Designing a minibinder against ribosomal protein bL9c

A phenylalanine on a strand offers a hydrophobic foothold on large ribosomal subunit protein bL9c from Ceramiales, in a site that also holds basic side chains and several isoleucines.

Target sequence: MVKKKIEVILKKDCANIGNKNKLIKVNRGYAFNYLIPNEIAEIATKNKIKHLNMFQIIQENKLQDNQIKAEQLENNLKKIKKITVFKKVGDENYIFGNINEKDIIERILKFTGIKLNKKQIKIPSIKQIGSFQIEINLFDNKFCQLKLNIIPINI

Starting binder, 67 residues: SSFKKEKKKLKKYFKELQKLLSSSDDEDDQEVLKIIEKIYKKNKKNEKKIKKAMKDLKFTLEIFKNN

Structure prediction before any mutation:
């Protein structure tokens, strides 16, 4: 029996068929006897196809917006070459305690107007005064490096 | 006297830092300069703290010279 194909939208990821929200053409019997009853797919009505396309455009715009924001953040961070933090030191130039991300966030905010989250800042293990590199997470796997100077102050 | 020697070294390191930082466009350098000026003014006549202030400015100068 020759079967006419219908369009369905996947409700979940299926191996060798496609990913969730993909529009596919399948045999009518396969759709109505298996995919739809098991909630693997739904019939692709004209309105559902419109909503799917609109949702995809919104997600693409969000991704593009995040990439633009990351570029703007990187450009603003390039305006500052380094950040200097003053710390009390003990024997052999060892600092007391740890470097506080809050101090770095506050200085970046002052110089650039950008407020970073503590989770965006990766500080290496710093135990002495000197010059170090820190990493700032811009977006997903894109990072920017910034020089951090730790200098002594005992007042 | 040890105090006079340390006072001269403190002034030397301060003047070198002042020269290095005052010519910079970097906002971080200008903030550091303000703090270094306060340290120098506070400690230049303080016999008890002058040795530590001199050492602090020496290390600071070395960091900024090597950048």
């Amino acid at each position: 029996m020759v079967k006419k194909k219908i369009e369905v939208i996947l409700k979940k990821d299926c191996a060798n068929i496609g990913n969730k929200n993909k529009l596919i053409k399948v045999n009518r019997g396969y759709a109505f006897n298996y995919l739809i009853p098991n909630e693997i797919a739904e019939i692709a009505t004209k309105n559902k196809i419109k909503h799917l396309n609109m949702f995809q455009i919104i997600q693409e715009n969000k991704l593009q917006d995040n990439q633009i924001k990351a570029e703007q953040l990187e450009n603003n961070l390039k305006k500052i070459k380094k950040i200097t933090v003053f710390k009390k030191v003990g024997d052999e130039n060892y600092i007391f305690g740890n470097i506080n991300e809050k101090d770095i966030i506050e200085r970046i905010l002052k110089f650039t107007g950008i407020k970073l989250n503590k989770k965006q800042i990766k500080i290496p293990s710093i135990k002495q005064i000197g010059s170090f590199q820190i990493e700032i997470n811009l977006f997903d796997n894109k990072f920017c490096q910034l020089k951090l100077n730790i200098i002594p102050i005992n007042i | 006297s040890s105090f006079k020697k340390e006072k001269k070294k403190l002034k030397k390191y301060f003047k070198e830092l002042q020269k290095l930082l005052s010519s910079s466009d970097d906002e971080d350098d200008q903030e550091v300069l303000k703090i270094i000026e306060k340290i120098y003014k506070k400690n230049k006549k303080n016999e008890k703290k002058i040795k530590k202030a001199m050492k602090d400015l020496k290390f600071t100068l070395e960091i900024f010279k090597n950048n």

The binder's second helix covers that phenylalanine, F86, and brings acidic groups to target K82, R107 and K110. Its third helix lies against target I129, G130, I151 and P152. All structures and binding effects described here are computed, not measured. Each design modifies the best so far, called the working design.

1. Problem: Explain whether E27K with N67Q gains or loses affinity compared with the starting binder. Solution: It gains predicted affinity and becomes the working design. Binder K27, in the second helix, keeps the contact with target F111 and adds a hydrogen bond to its backbone. At the binder's tail, Q67 rests against target K82, replacing hydrogen bonds to S131 and K147. Either mutation could be responsible.

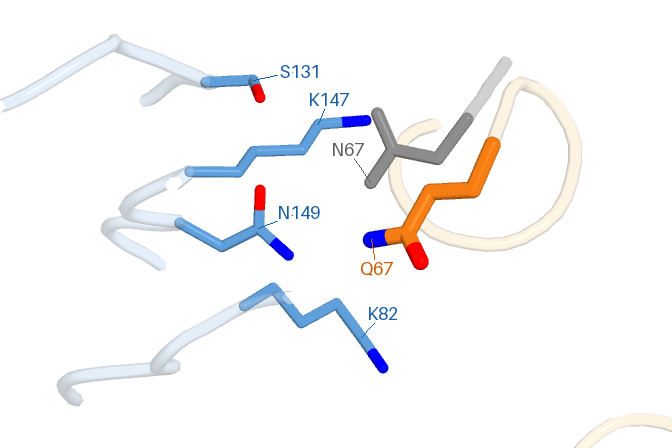
N67Q, with the old side chain gray, the new one orange, and target K82, S131, K147 and N149 blue. The close-ups each come from a single predicted structure, whose polar contacts are dashed; a bond that most other predictions lack is treated as absent in the text.

2. Problem: Do D29V, E31L, V32A and I35V favour binding or disfavour it? Solution: They strongly disfavour it in the prediction and are dropped. Binder positions 29 and 31 lose salt bridges to target K82 and K110, and A32 hardly reaches target T84 and F86, though V35 still meets F86. Lost charge pairing and thinner packing may both hurt this helix.

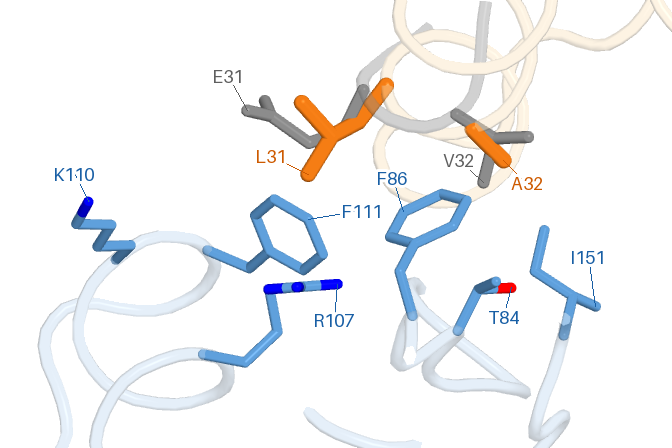
E31L and V32A with target T84, F86, R107 and K110.

3. Problem: I only have budget for variants that improve binding. Do K27E, D28E, E31H and D56E together qualify? Solution: They don't; predicted binding goes down. Binder E27 loses target F111, and H31 gives up the salt bridge to target K110. The longer E28 keeps target R107 but loses K82 and F111, while E56 still touches target P152. The damage probably lies in the second helix.

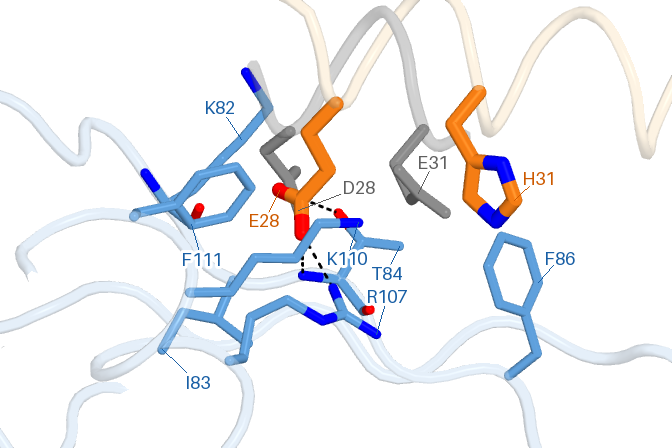
D28E and E31H with target K82, T84, R107, K110 and F111.

4. Problem: Explain whether the E31I, I63Y variant gains or loses affinity. Solution: It is predicted to lose a great deal. In the working design, E31 pairs with target K110, and I63, in the third helix, sits against target G130 and N149. The variant cannot be placed reliably, so crowding by the tyrosine is only a guess.

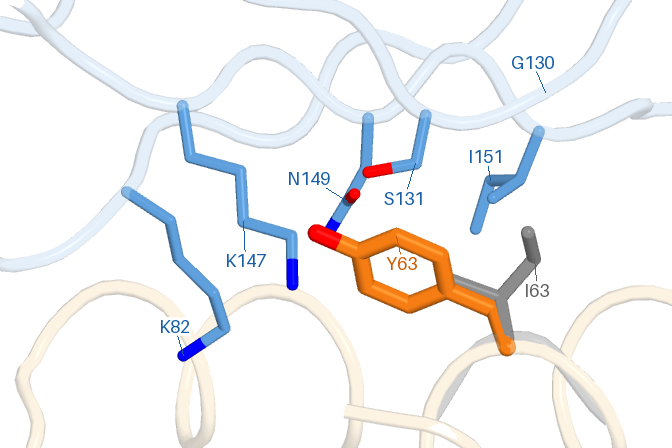
I63Y laid onto the working design's pose, near target G130, N149 and I151.

5. Problem: Do K49A and F59I favour binding or disfavour it? Solution: Neither, the prediction suggests, so they are not kept. Binder loop residue 49 loses only a glancing contact with target N154. In the third helix, I59 retains target I129 and P152 while losing G130, so an aromatic ring seems dispensable there.

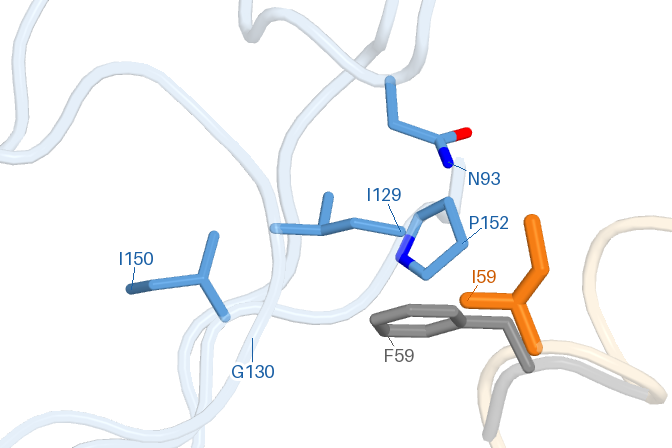
F59I with target I129, G130 and P152.

6. Problem: I can only pay for improved binding. Does D28Y with F64E qualify? Solution: It doesn't; modelled binding falls sharply. Binder D28 forms salt bridges with target K82 and R107 and hydrogen bonds with T84. Tyrosine keeps the packing but trades those links for a bond to the R107 backbone. Binder E64 gains a salt bridge to K82 as D26 loses one. A bulky ring may suit this polar spot poorly, but neither mutation is tested alone.

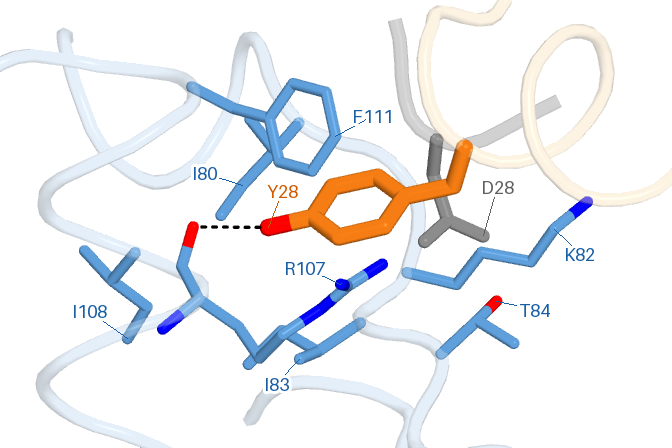
D28Y with target K82, T84, R107 and F111.

7. Problem: Explain whether D28S with I35V gains or loses affinity. Solution: Neither; predicted affinity is conserved, and the working design stands. Binder S28 touches only target F111, while V35 stays on target F86. The aspartate's polar network therefore appears replaceable, perhaps because binder E31 picks up the salt bridge to target R107. Small size may matter more than charge at position 28.

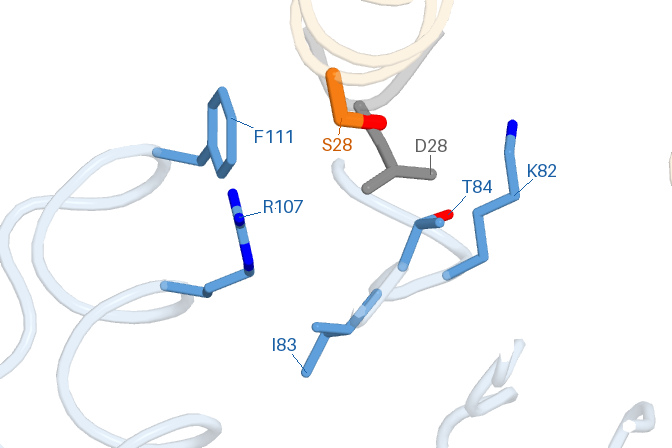
D28S with target K82, T84, R107 and F111.

8. Problem: Do D28F, I35M, I63F and F64Q favour binding or disfavour it? Solution: They heavily disfavour predicted binding. No dependable arrangement emerges to show what becomes of the old contacts with target T84, F86, G130 and K82. Rings at binder positions 28 and 63 are plausible suspects, since each also appears in an earlier poor design.

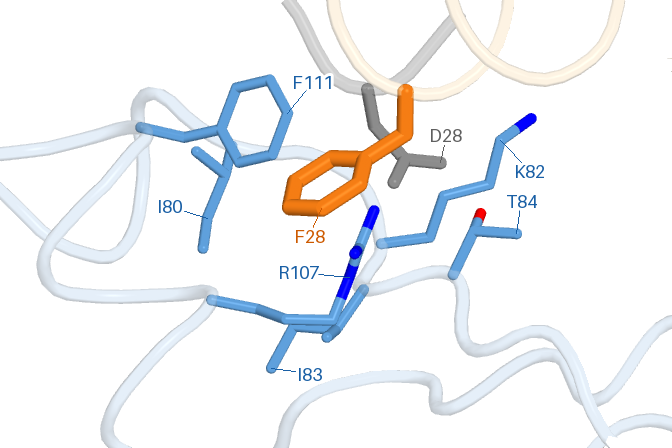
D28F with target K82, I83, T84 and R107.

9. Problem: My budget covers only better binders. Does the D26Q, V32L, I35F, K49R variant qualify? Solution: It doesn't; computed binding goes down. Binder L32 and F35 keep target F86 and reach I151 and I155 respectively. In the binder's loops, Q26 swaps a salt bridge to target K82 for a hydrogen bond, and R49 remains peripheral. The weaker charge pairing or the extra bulk may outweigh the added contacts.

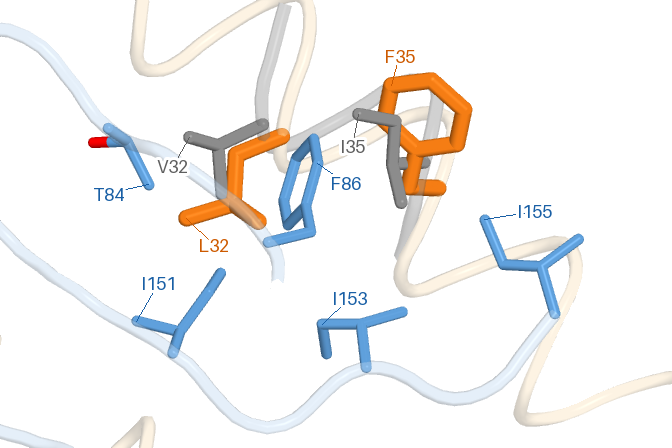
V32L and I35F with target F86, I151 and I155.

10. Problem: Explain whether E31D with D56E gains or loses affinity. Solution: Neither; expected affinity holds about level, and the pair is set aside. Binder D31 bridges target R107 as well as K110 but leaves F111, and E56 adds a hydrogen bond to the target N154 backbone. Losses elsewhere, including binder K27's bond to F111, may offset these gains.

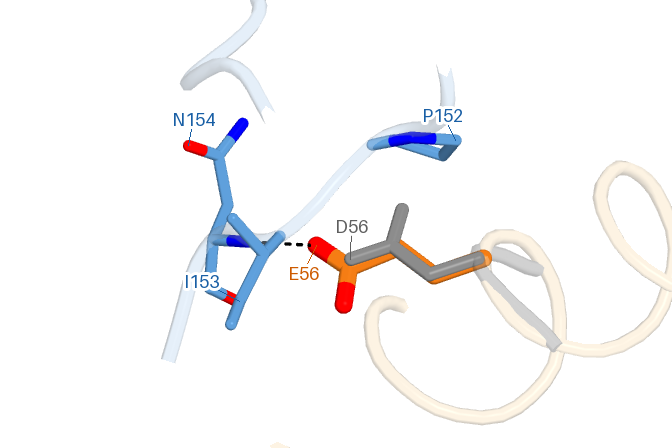
D56E with target P152, I153 and N154.

11. Problem: Do E31K and I63R favour binding or disfavour it? Solution: They disfavour it by a wide predicted margin. The new contacts are unknown because the modelled placement is uncertain. Binder K31 could repel target K110, the glutamate's former partner, while R63 brings a long, charged chain where isoleucine fits against target G130.

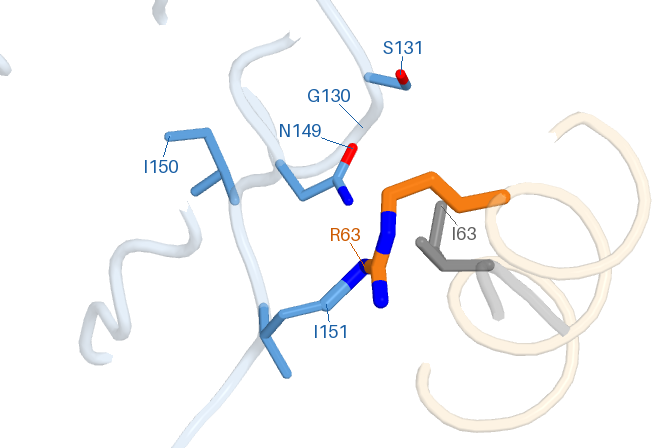
I63R with target G130, N149 and I151.

12. Problem: I can fund only gains in binding. Do D26E, K42R, D56P and F59L qualify? Solution: They don't; predicted binding drops steeply. The original residues meet target K82, I129, G130 and P152 and graze I155, but the variant yields no trustworthy complex for comparison. Proline, lacking a backbone amide hydrogen, may disrupt the binder's third helix.

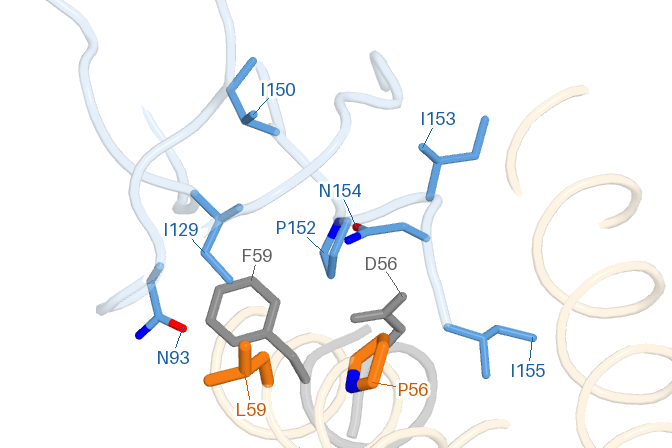
F59L and D56P with target I129, P152 and N154.

13. Problem: Explain whether the E31R, I35L, F59Y, I63V variant gains or loses affinity. Solution: Neither; modelled affinity is roughly conserved, so the working design stays. Binder R31 loses the bridge to target K110 and nears the like-charged R107, yet bonds to the T84 backbone, perhaps in compensation. Binder L35 keeps target F86, Y59 reaches target N93, and compact V63 holds target G130 and N149 while adding I151.

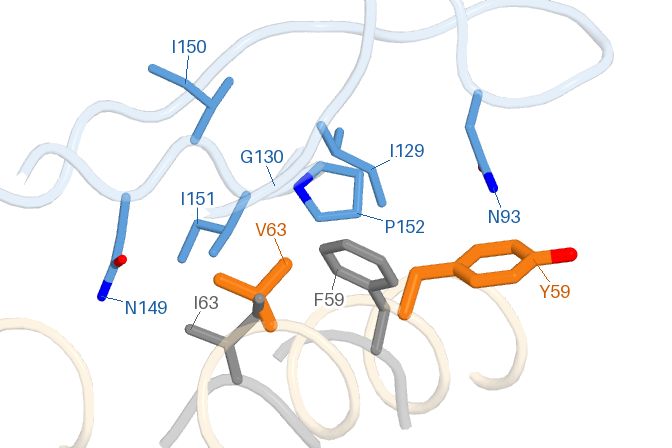
I63V and F59Y with target N93, I129, G130 and I151.

14. Problem: Do D26N, K49L, F64L and Q67Y favour binding or disfavour it? Solution: Neither, as far as the prediction shows, and none is kept. Binder positions 26, 64 and 67 all leave target K82: N26 bonds to the target I80 backbone, L64 meets target N149, and Y67 brushes target K147. Binder L49 has no lasting partner. These positions seem tolerant.

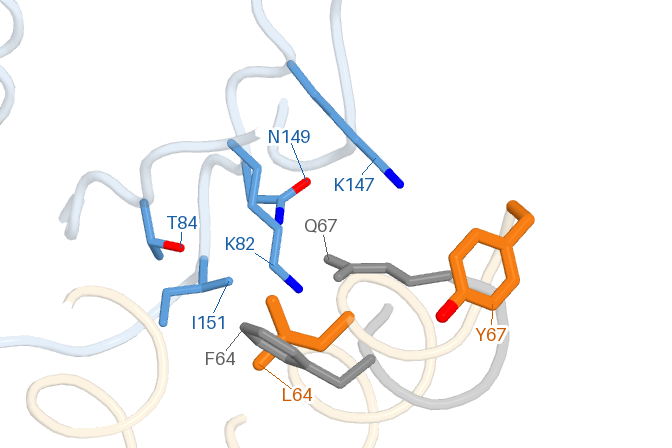
F64L and Q67Y with target K82, K147 and N149.

15. Problem: Only improved binding fits my budget. Does E31D with F59H qualify? Solution: It qualifies; predicted binding goes up, making this the working design. Binder D31 adds a salt bridge to target R107 while keeping K110 and F111. Binder H59 leaves target G130 and P152, retains I129 and hydrogen-bonds to N93. Since E31D brings no gain in design 10, the polar ring may be the difference, alone or with the aspartate.

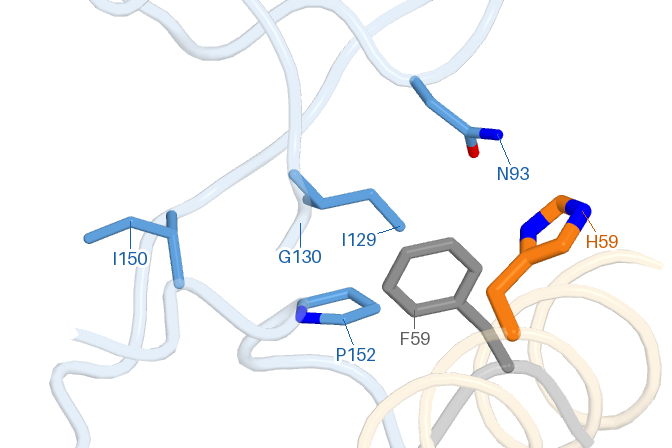
F59H with target N93, I129 and P152.

16. Problem: Explain whether the E6Y, D26S, K27E, D56N variant gains or loses affinity. Solution: It gains predicted affinity, and all four mutations carry forward. Binder N56 stays on target P152 and hydrogen-bonds to both backbone and side chain of N154. Binder Y6, in the first helix, makes no steady contact, S26 loses the bridge to target K82, and E27 still touches target F111. The new amide, able to donate hydrogen bonds, is a plausible but unisolated cause.

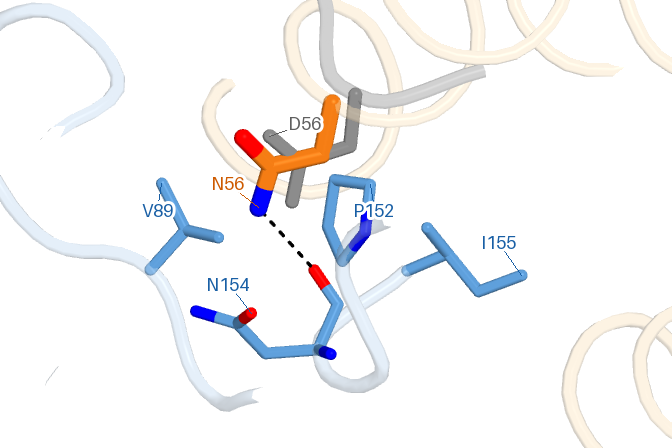
D56N with target P152, N154 and I155.

17. Problem: Do I39L and F64L favour binding or disfavour it? Solution: Neither, it seems; computed binding is flat, and they are left out. Binder L39, in the second helix, adds target I153 to its I155 contact, while position 64 shifts from target I151 to N149. These hydrophobic exchanges look roughly equivalent.

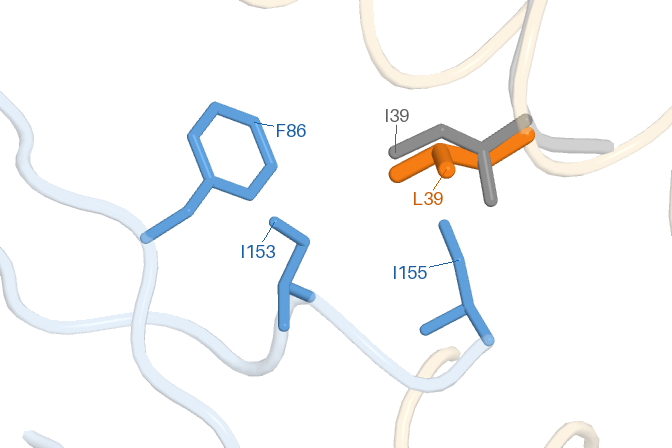
I39L with target F86, I153 and I155.

The best overall is design 16, predicted to bind far better than the start, with a confidently modelled interface. It carries E6Y, D26S, E31D, D56N, F59H and N67Q, with position 27 back to glutamate.

Final sequence: SSFKKYKKKLKKYFKELQKLLSSSDSEDDQDVLKIIEKIYKKNKKNEKKIKKAMKNLKHTLEIFKNQ

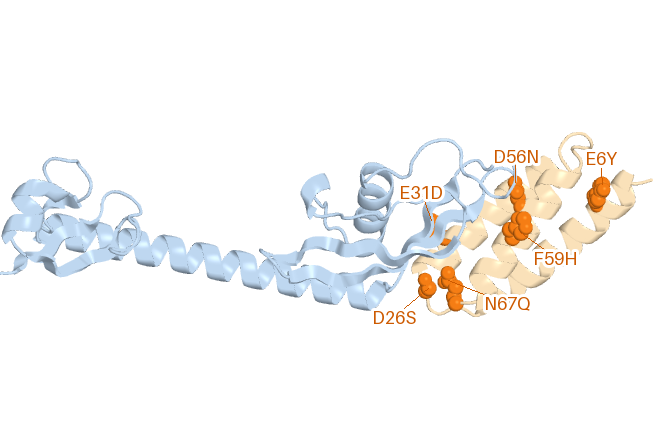
The whole final complex, with the target pale blue, the binder pale orange and side chains that differ from the start as orange spheres.

On the binder's second helix, the predictions favour short acids facing the basic patch: D28 against target T84 and R107, D29 against K82, and D31 against R107 and K110. Charge is not an absolute requirement, since designs with S28 or R31 hold level. Target F86 appears best served by valine at binder position 32 and an aliphatic residue at 35.

On the third helix, they favour hydrogen-bonding side chains, N56 for target N154 and H59 for target N93, with isoleucine or valine at 63 over target G130 and I151. They argue against aromatic rings at binder positions 28 and 63, arginine at 63, proline at 56, and stripping the second helix of acids and packing together. Every design combines mutations, so each of these preferences remains an inference.